Scientist: The target is a regulator of polyketide synthase expression from Actinomycetes, with this sequence: MLARELLPERALMGDASAIVALHTDVMRPLADAGPTLIETLDAYLDCGGAIEACARKLFVHPNTVRYRLKRITDFTGRDPTQPRDAYVLRVAATVGQLNYPTPH

The starting binder is a nanobody: EVQLVESGGGLVQPGGSLTLSCAASGSISSMKALAWYRQAPGKKRELVAGIVPGSGTVYADSVKGRFTISRDNAKNSVYLQMNSLRAEDTAVYYCAVMLLLQQGKLHWGQGTLVTVSS

Where does it sit?

Colleague: On a mostly helical surface. Numbering each chain sequentially, without an antibody scheme, the target offers hydrophobic Leu12, Val91, Val95 and Leu98, acidic Glu39, Asp42 and Asp46, polar Thr94 and Gln97, and a loop from Tyr100 to Pro103. All structures and binding effects here are computed, not measured. Each design is built on and compared with the baseline, the best design so far.

Scientist: Binder Ala35, in CDR1, only grazes target Leu98. Is binding lost with tyrosine in its place?

Colleague: Yes, predicted binding declines sharply, and no reliable pose emerges. There is probably too little room for an aromatic ring, and alanine stays.

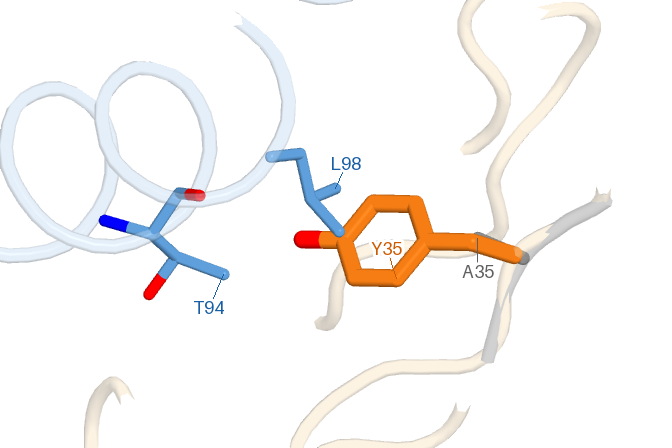
Tyrosine in place of binder Ala35, overlaid on the earlier pose near target Thr94 and Leu98, with the old side chain gray, the new one orange and target residues blue. Dashes in these pictures mark polar contacts in a single prediction; the text goes by what most predictions agree on, which may be fewer bonds.

Scientist: In CDR3, Leu101 rests against target Asp46 and Lys57, and its backbone hydrogen-bonds to Asp46. Would you expect isoleucine there to help?

Colleague: No, predicted engagement is about the same, so leucine stays. The pose shifts, with isoleucine against target Asp42 and Ala93 and its backbone bonding to Gln97. The contacts gained may simply offset those lost.

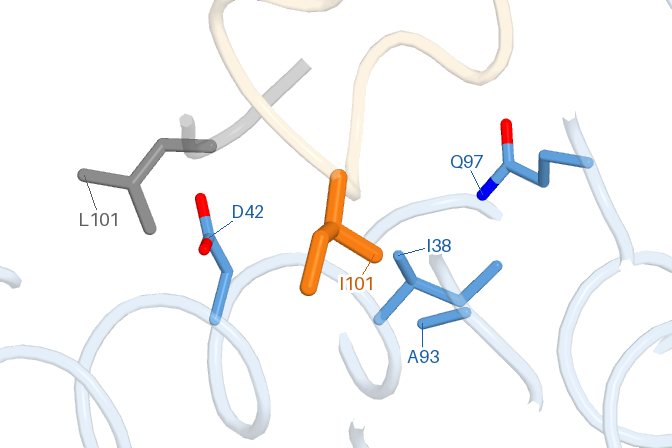
Isoleucine in place of binder Leu101, with the old binder overlaid on the new pose, near target Ile38, Asp42, Ala93 and Gln97.

Scientist: Lys32 in CDR1 forms salt bridges with target Asp42 and Asp46. What does serine in its place do to affinity?

Colleague: It greatly reduces predicted affinity, leaving no dependable pose. Short, neutral serine presumably cannot replace a positive charge that reaches both carboxylates.

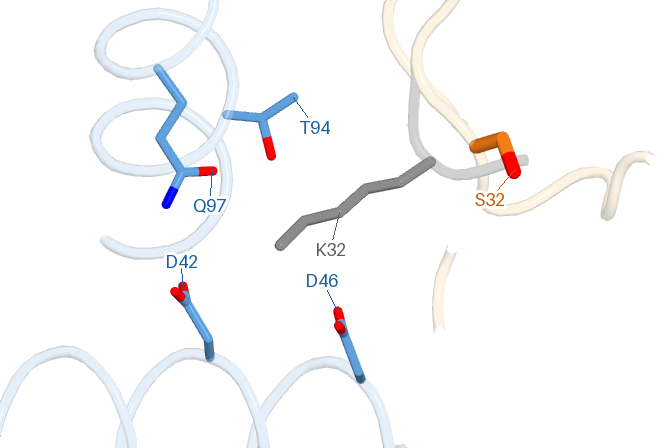
Serine in place of binder Lys32, overlaid on the earlier pose near target Asp42, Asp46, Thr94 and Gln97.

Scientist: Val52 in CDR2 nestles against target Leu12 and Thr94. Does alanine there make the association less stable?

Colleague: Yes, the modelled association is far less stable, and the binder's placement becomes uncertain. Removing two methyl groups probably leaves a gap in the packing.

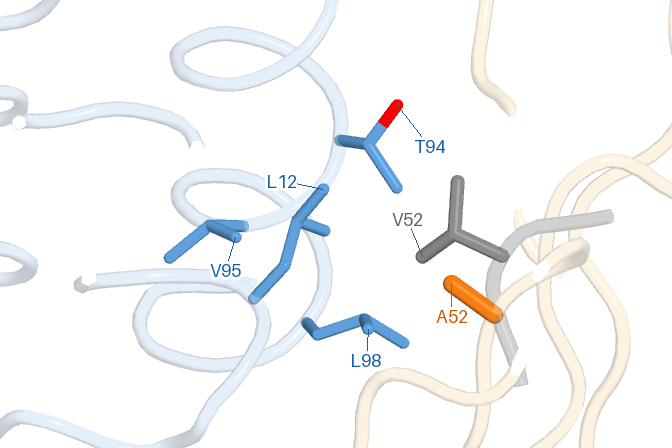
Alanine in place of binder Val52, near target Leu12, Thr94, Val95 and Leu98.

Scientist: Is binding gained or reduced with histidine in place of that same Val52, beside target Leu12 and Thr94?

Colleague: Greatly reduced, in the prediction, with no trustworthy pose. A larger, polar ring is likely a poor match for these mostly nonpolar surroundings.

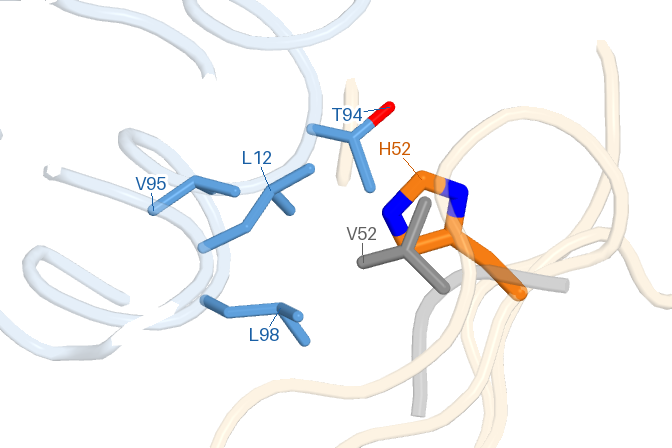
Histidine in place of binder Val52, near target Leu12, Thr94, Val95 and Leu98.

Scientist: Leu106 in CDR3 lies against target Pro101. Rate isoleucine in its place: helps, hurts, or neutral?

Colleague: It hurts predicted binding badly, and no clear pose emerges. The two are equal in size, so shape may be the issue: isoleucine branches closer to the backbone.

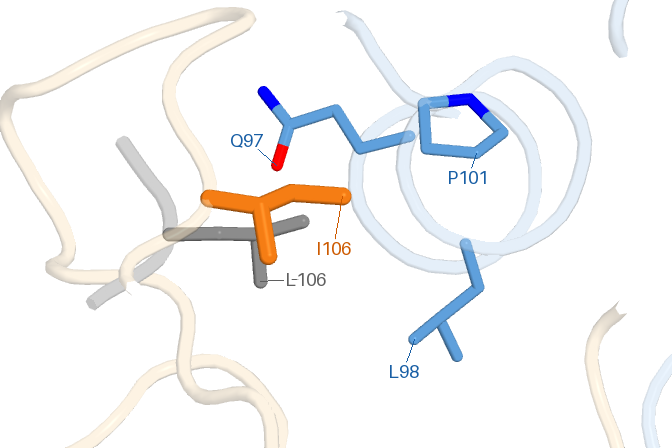
Isoleucine in place of binder Leu106, near target Gln97, Leu98 and Pro101.

Scientist: Back to binder Val52, against target Leu12 and Thr94. Is binding lost with leucine there?

Colleague: Yes, computed binding falls steeply, again without a reliable pose. With alanine, histidine and leucine all faring poorly, the position seems to need valine's size and shape as well as its hydrophobicity.

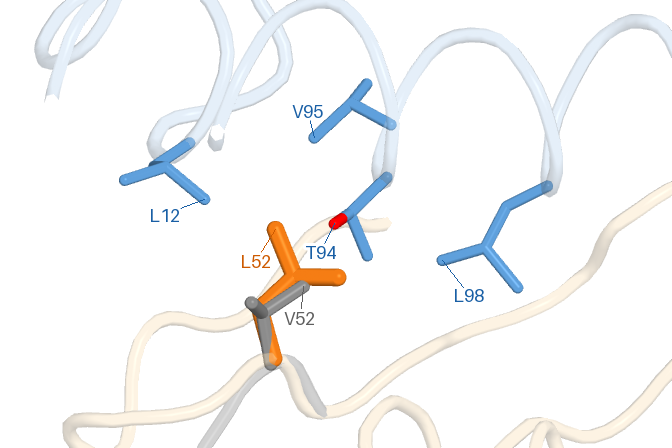
Leucine in place of binder Val52, overlaid on the earlier pose near target Leu12, Thr94, Val95 and Leu98.

Scientist: Gln103 in CDR3 leans on target Glu39. Would you expect leucine in its place to help?

Colleague: No, it is predicted to hinder engagement severely, and the pose is unresolved. Leucine cannot hydrogen-bond through its side chain, which may matter beside an acidic surface. The starting design is still the baseline.

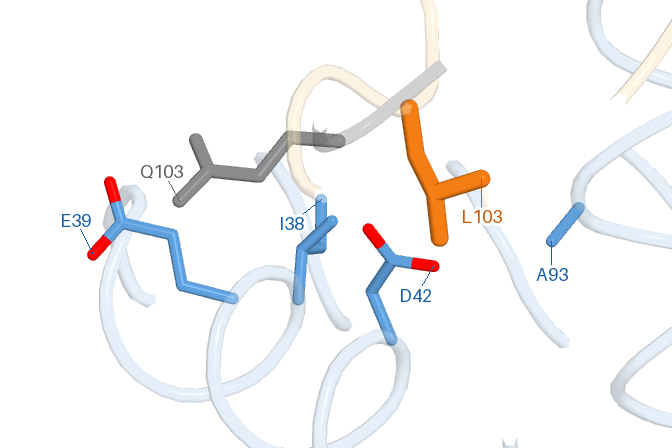
Leucine in place of binder Gln103, near target Ile38, Glu39, Asp42 and Ala93.

Scientist: Leu100 in CDR3 touches target Asp46. What does tyrosine in its place do to affinity?

Colleague: It raises predicted affinity, and this design becomes the baseline. Tyrosine still touches Asp46, while the backbone of binder Gln103 gains a hydrogen bond to target Asp42. The ring may help seat the loop against the acidic helix.

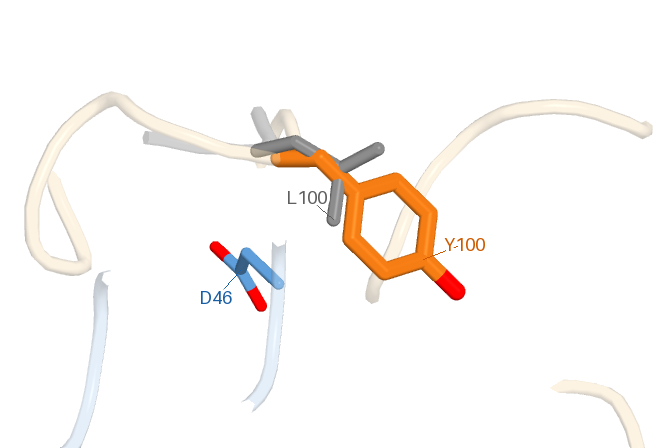
Tyrosine in place of binder Leu100, beside target Asp46.

Scientist: Ser55 in CDR2 contacts target Leu12. Does isoleucine there make the association less stable?

Colleague: No, the modelled association becomes far more stable, so Ile55 joins Tyr100 in the baseline. The pose shifts, and isoleucine reaches target Arg90 and Val91 as well as Leu12, although binder Val52 loses touch with Leu12. The larger nonpolar side chain probably buries a patch that serine leaves open.

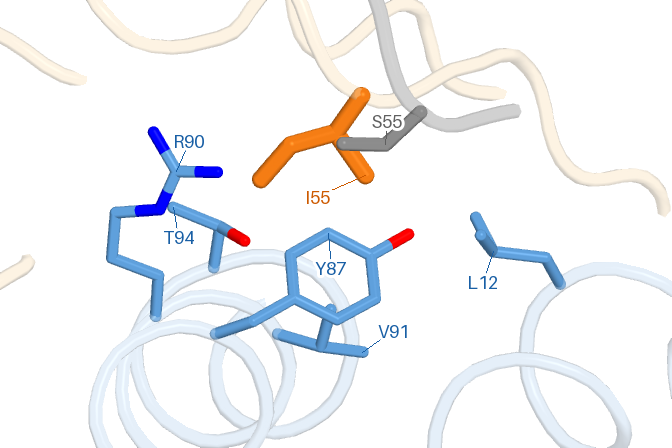
Isoleucine in place of binder Ser55, near target Leu12, Tyr87, Arg90, Val91 and Thr94.

Scientist: In this baseline, binder Lys32 bridges to target Asp42 and Asp46 and lies against Thr94. Is binding gained or reduced with serine in its place now?

Colleague: Predicted binding is much reduced. Serine makes neither salt bridge and only brushes target Thr94. The charge pairing appears to matter even with better packing elsewhere.

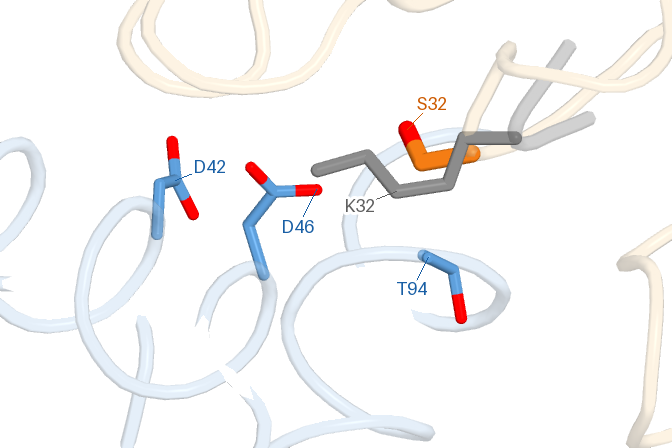
Serine in place of binder Lys32, near target Asp42, Asp46 and Thr94.

Scientist: Binder Ile55 sits against target Leu12, Arg90 and Val91. Rate glutamate in its place: helps, hurts, or neutral?

Colleague: It hurts computed binding a great deal. Glutamate keeps the Leu12 contact and forms a salt bridge with Arg90, but loses Val91, and binder Val58 comes away from target Val95. The new charge pair apparently cannot repay the lost hydrophobic packing.

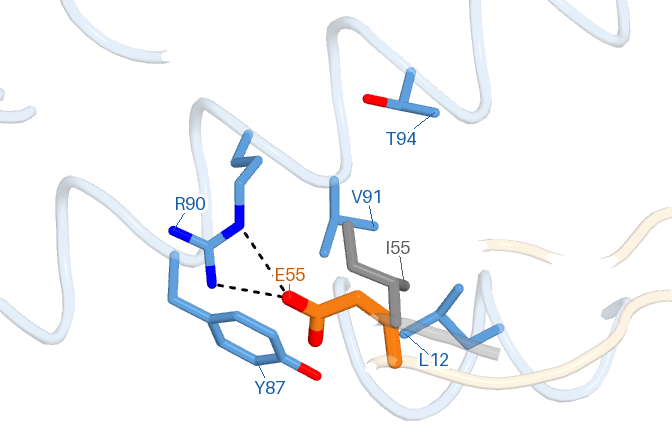
Glutamate in place of binder Ile55, near target Leu12, Tyr87, Arg90, Val91 and Thr94.

Scientist: Ala33 in CDR1 presses against target Leu98. Is binding lost with serine there?

Colleague: Yes, predicted binding drops sharply. Serine hardly meets Leu98, and binder Val58 again loses target Val95. A hydroxyl is probably costly to bury against leucine, even though it adds little bulk.

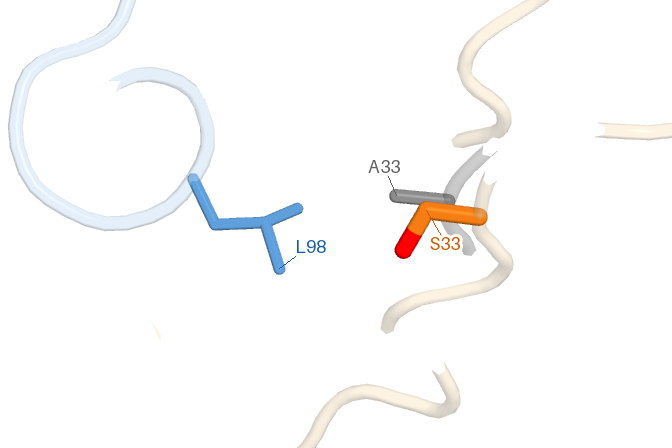
Serine in place of binder Ala33, beside target Leu98.

Scientist: Binder Gln103 now rests on target Ile38. Would you expect arginine in its place to help?

Colleague: No, it is expected to hinder engagement, so glutamine stays. Arginine forms a salt bridge with target Glu39 and has a backbone hydrogen bond to Asp42. However, binder Val58 loses target Val95, and binder Lys64 loses its hydrogen bond to the backbone of target Met13. Those distant losses may outweigh the local gain.

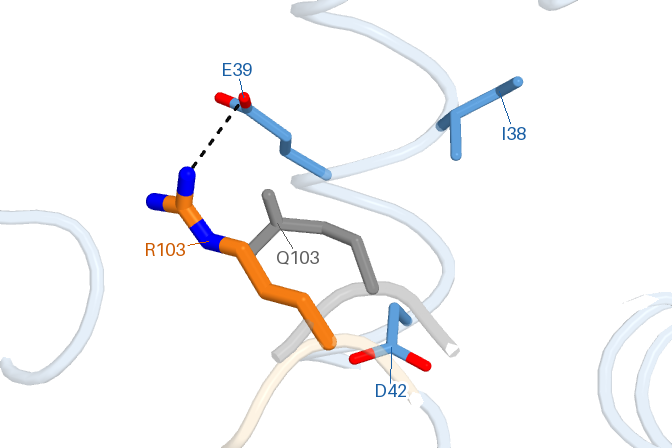
Arginine in place of binder Gln103, near target Ile38, Glu39 and Asp42.

Scientist: Lys105 in CDR3 has no consistent contact with the target. What does serine in its place do to affinity?

Colleague: It raises predicted affinity and is carried into the baseline. Serine hydrogen-bonds to target Gln97 through both side chain and backbone. The backbones of binder Tyr100 and Gln102 also gain bonds to Gln97, and Gln102 meets target Ile38. A small polar residue seems to let the loop close around Gln97.

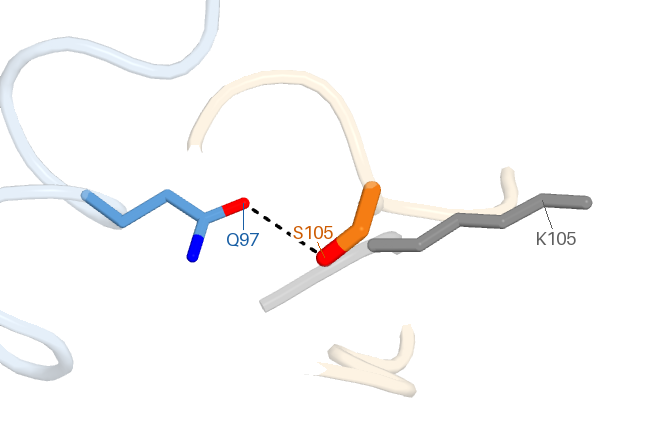
Serine in place of binder Lys105, beside target Gln97.

Scientist: Starting from binder Ser105, with those two bonds to target Gln97, does glycine in its place make the association less stable?

Colleague: Yes, far less stable in the prediction. The pose shifts, and glycine merely skims target Thr102. The bonds to Gln97 from this position and from binder Tyr100 disappear, and binder Lys32 loses its salt bridge to target Asp46 while picking up Ala93 and Thr94. Losing the hydroxyl and adding flexibility could both unsettle the loop.

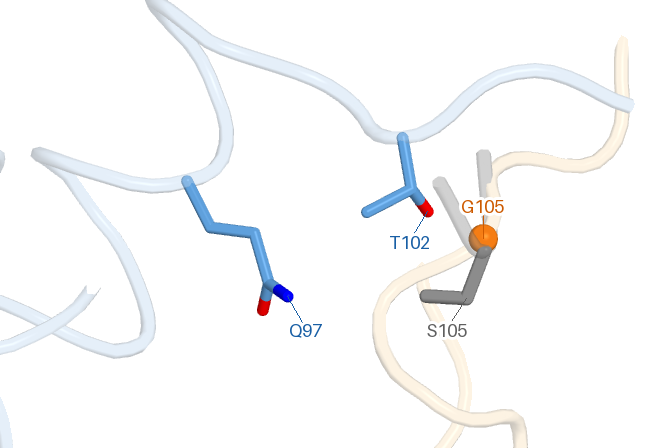
Glycine in place of binder Ser105, near target Gln97 and Thr102.

Scientist: Which design ranks best overall?

Colleague: The one with isoleucine in place of Ser55, tyrosine in place of Leu100 and serine in place of Lys105. Its predicted binding is far better than the starting design's, and its interface is modelled with confidence.

Its sequence is: EVQLVESGGGLVQPGGSLTLSCAASGSISSMKALAWYRQAPGKKRELVAGIVPGIGTVYADSVKGRFTISRDNAKNSVYLQMNSLRAEDTAVYYCAVMLYLQQGSLHWGQGTLVTVSS

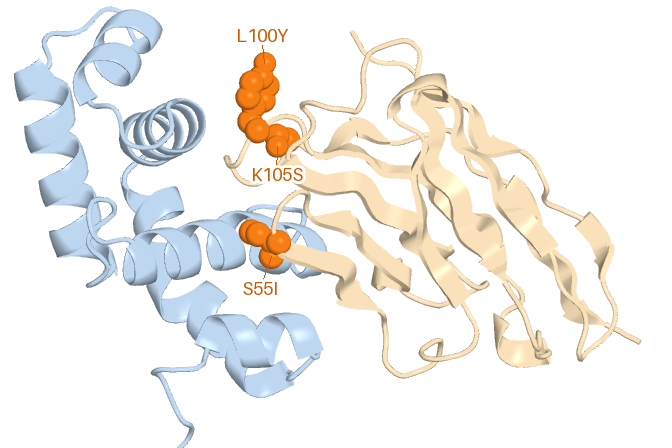
The whole final complex, with the target pale blue, the binder pale orange and the side chains that differ from the start as orange spheres.

Scientist: So what does this target want from a binder?

Colleague: The predictions favor three features. The first is a positive charge at binder position 32, where lysine pairs with target Asp42 and Asp46.

The second is closely fitted nonpolar packing. Binder Ile55 covers target Leu12, Tyr87, Arg90 and Val91, while binder Val52 meets target Thr94, binder Ala33 meets target Leu98, and binder Leu106 meets target Pro101. The binder's Tyr37, Leu47 and Met98 also contact Leu98, though no substitution tests them.

The third is a CDR3 that hydrogen-bonds around target Gln97, largely through its backbone, with small, polar serine at binder position 105. In that loop, tyrosine is favored over leucine at 100 and glutamine over leucine or arginine at 103, while 101 accepts leucine or isoleucine.

As for what to avoid in the binder, the predictions disfavor removing the charge at 32, adding a hydroxyl at 33 or a large ring at 35, and placing an acid at 55 or glycine at 105. Even conservative swaps at 52 and 106 fare poorly, and neither new salt bridge, at 55 or 103, improves predicted binding when it comes with lost packing.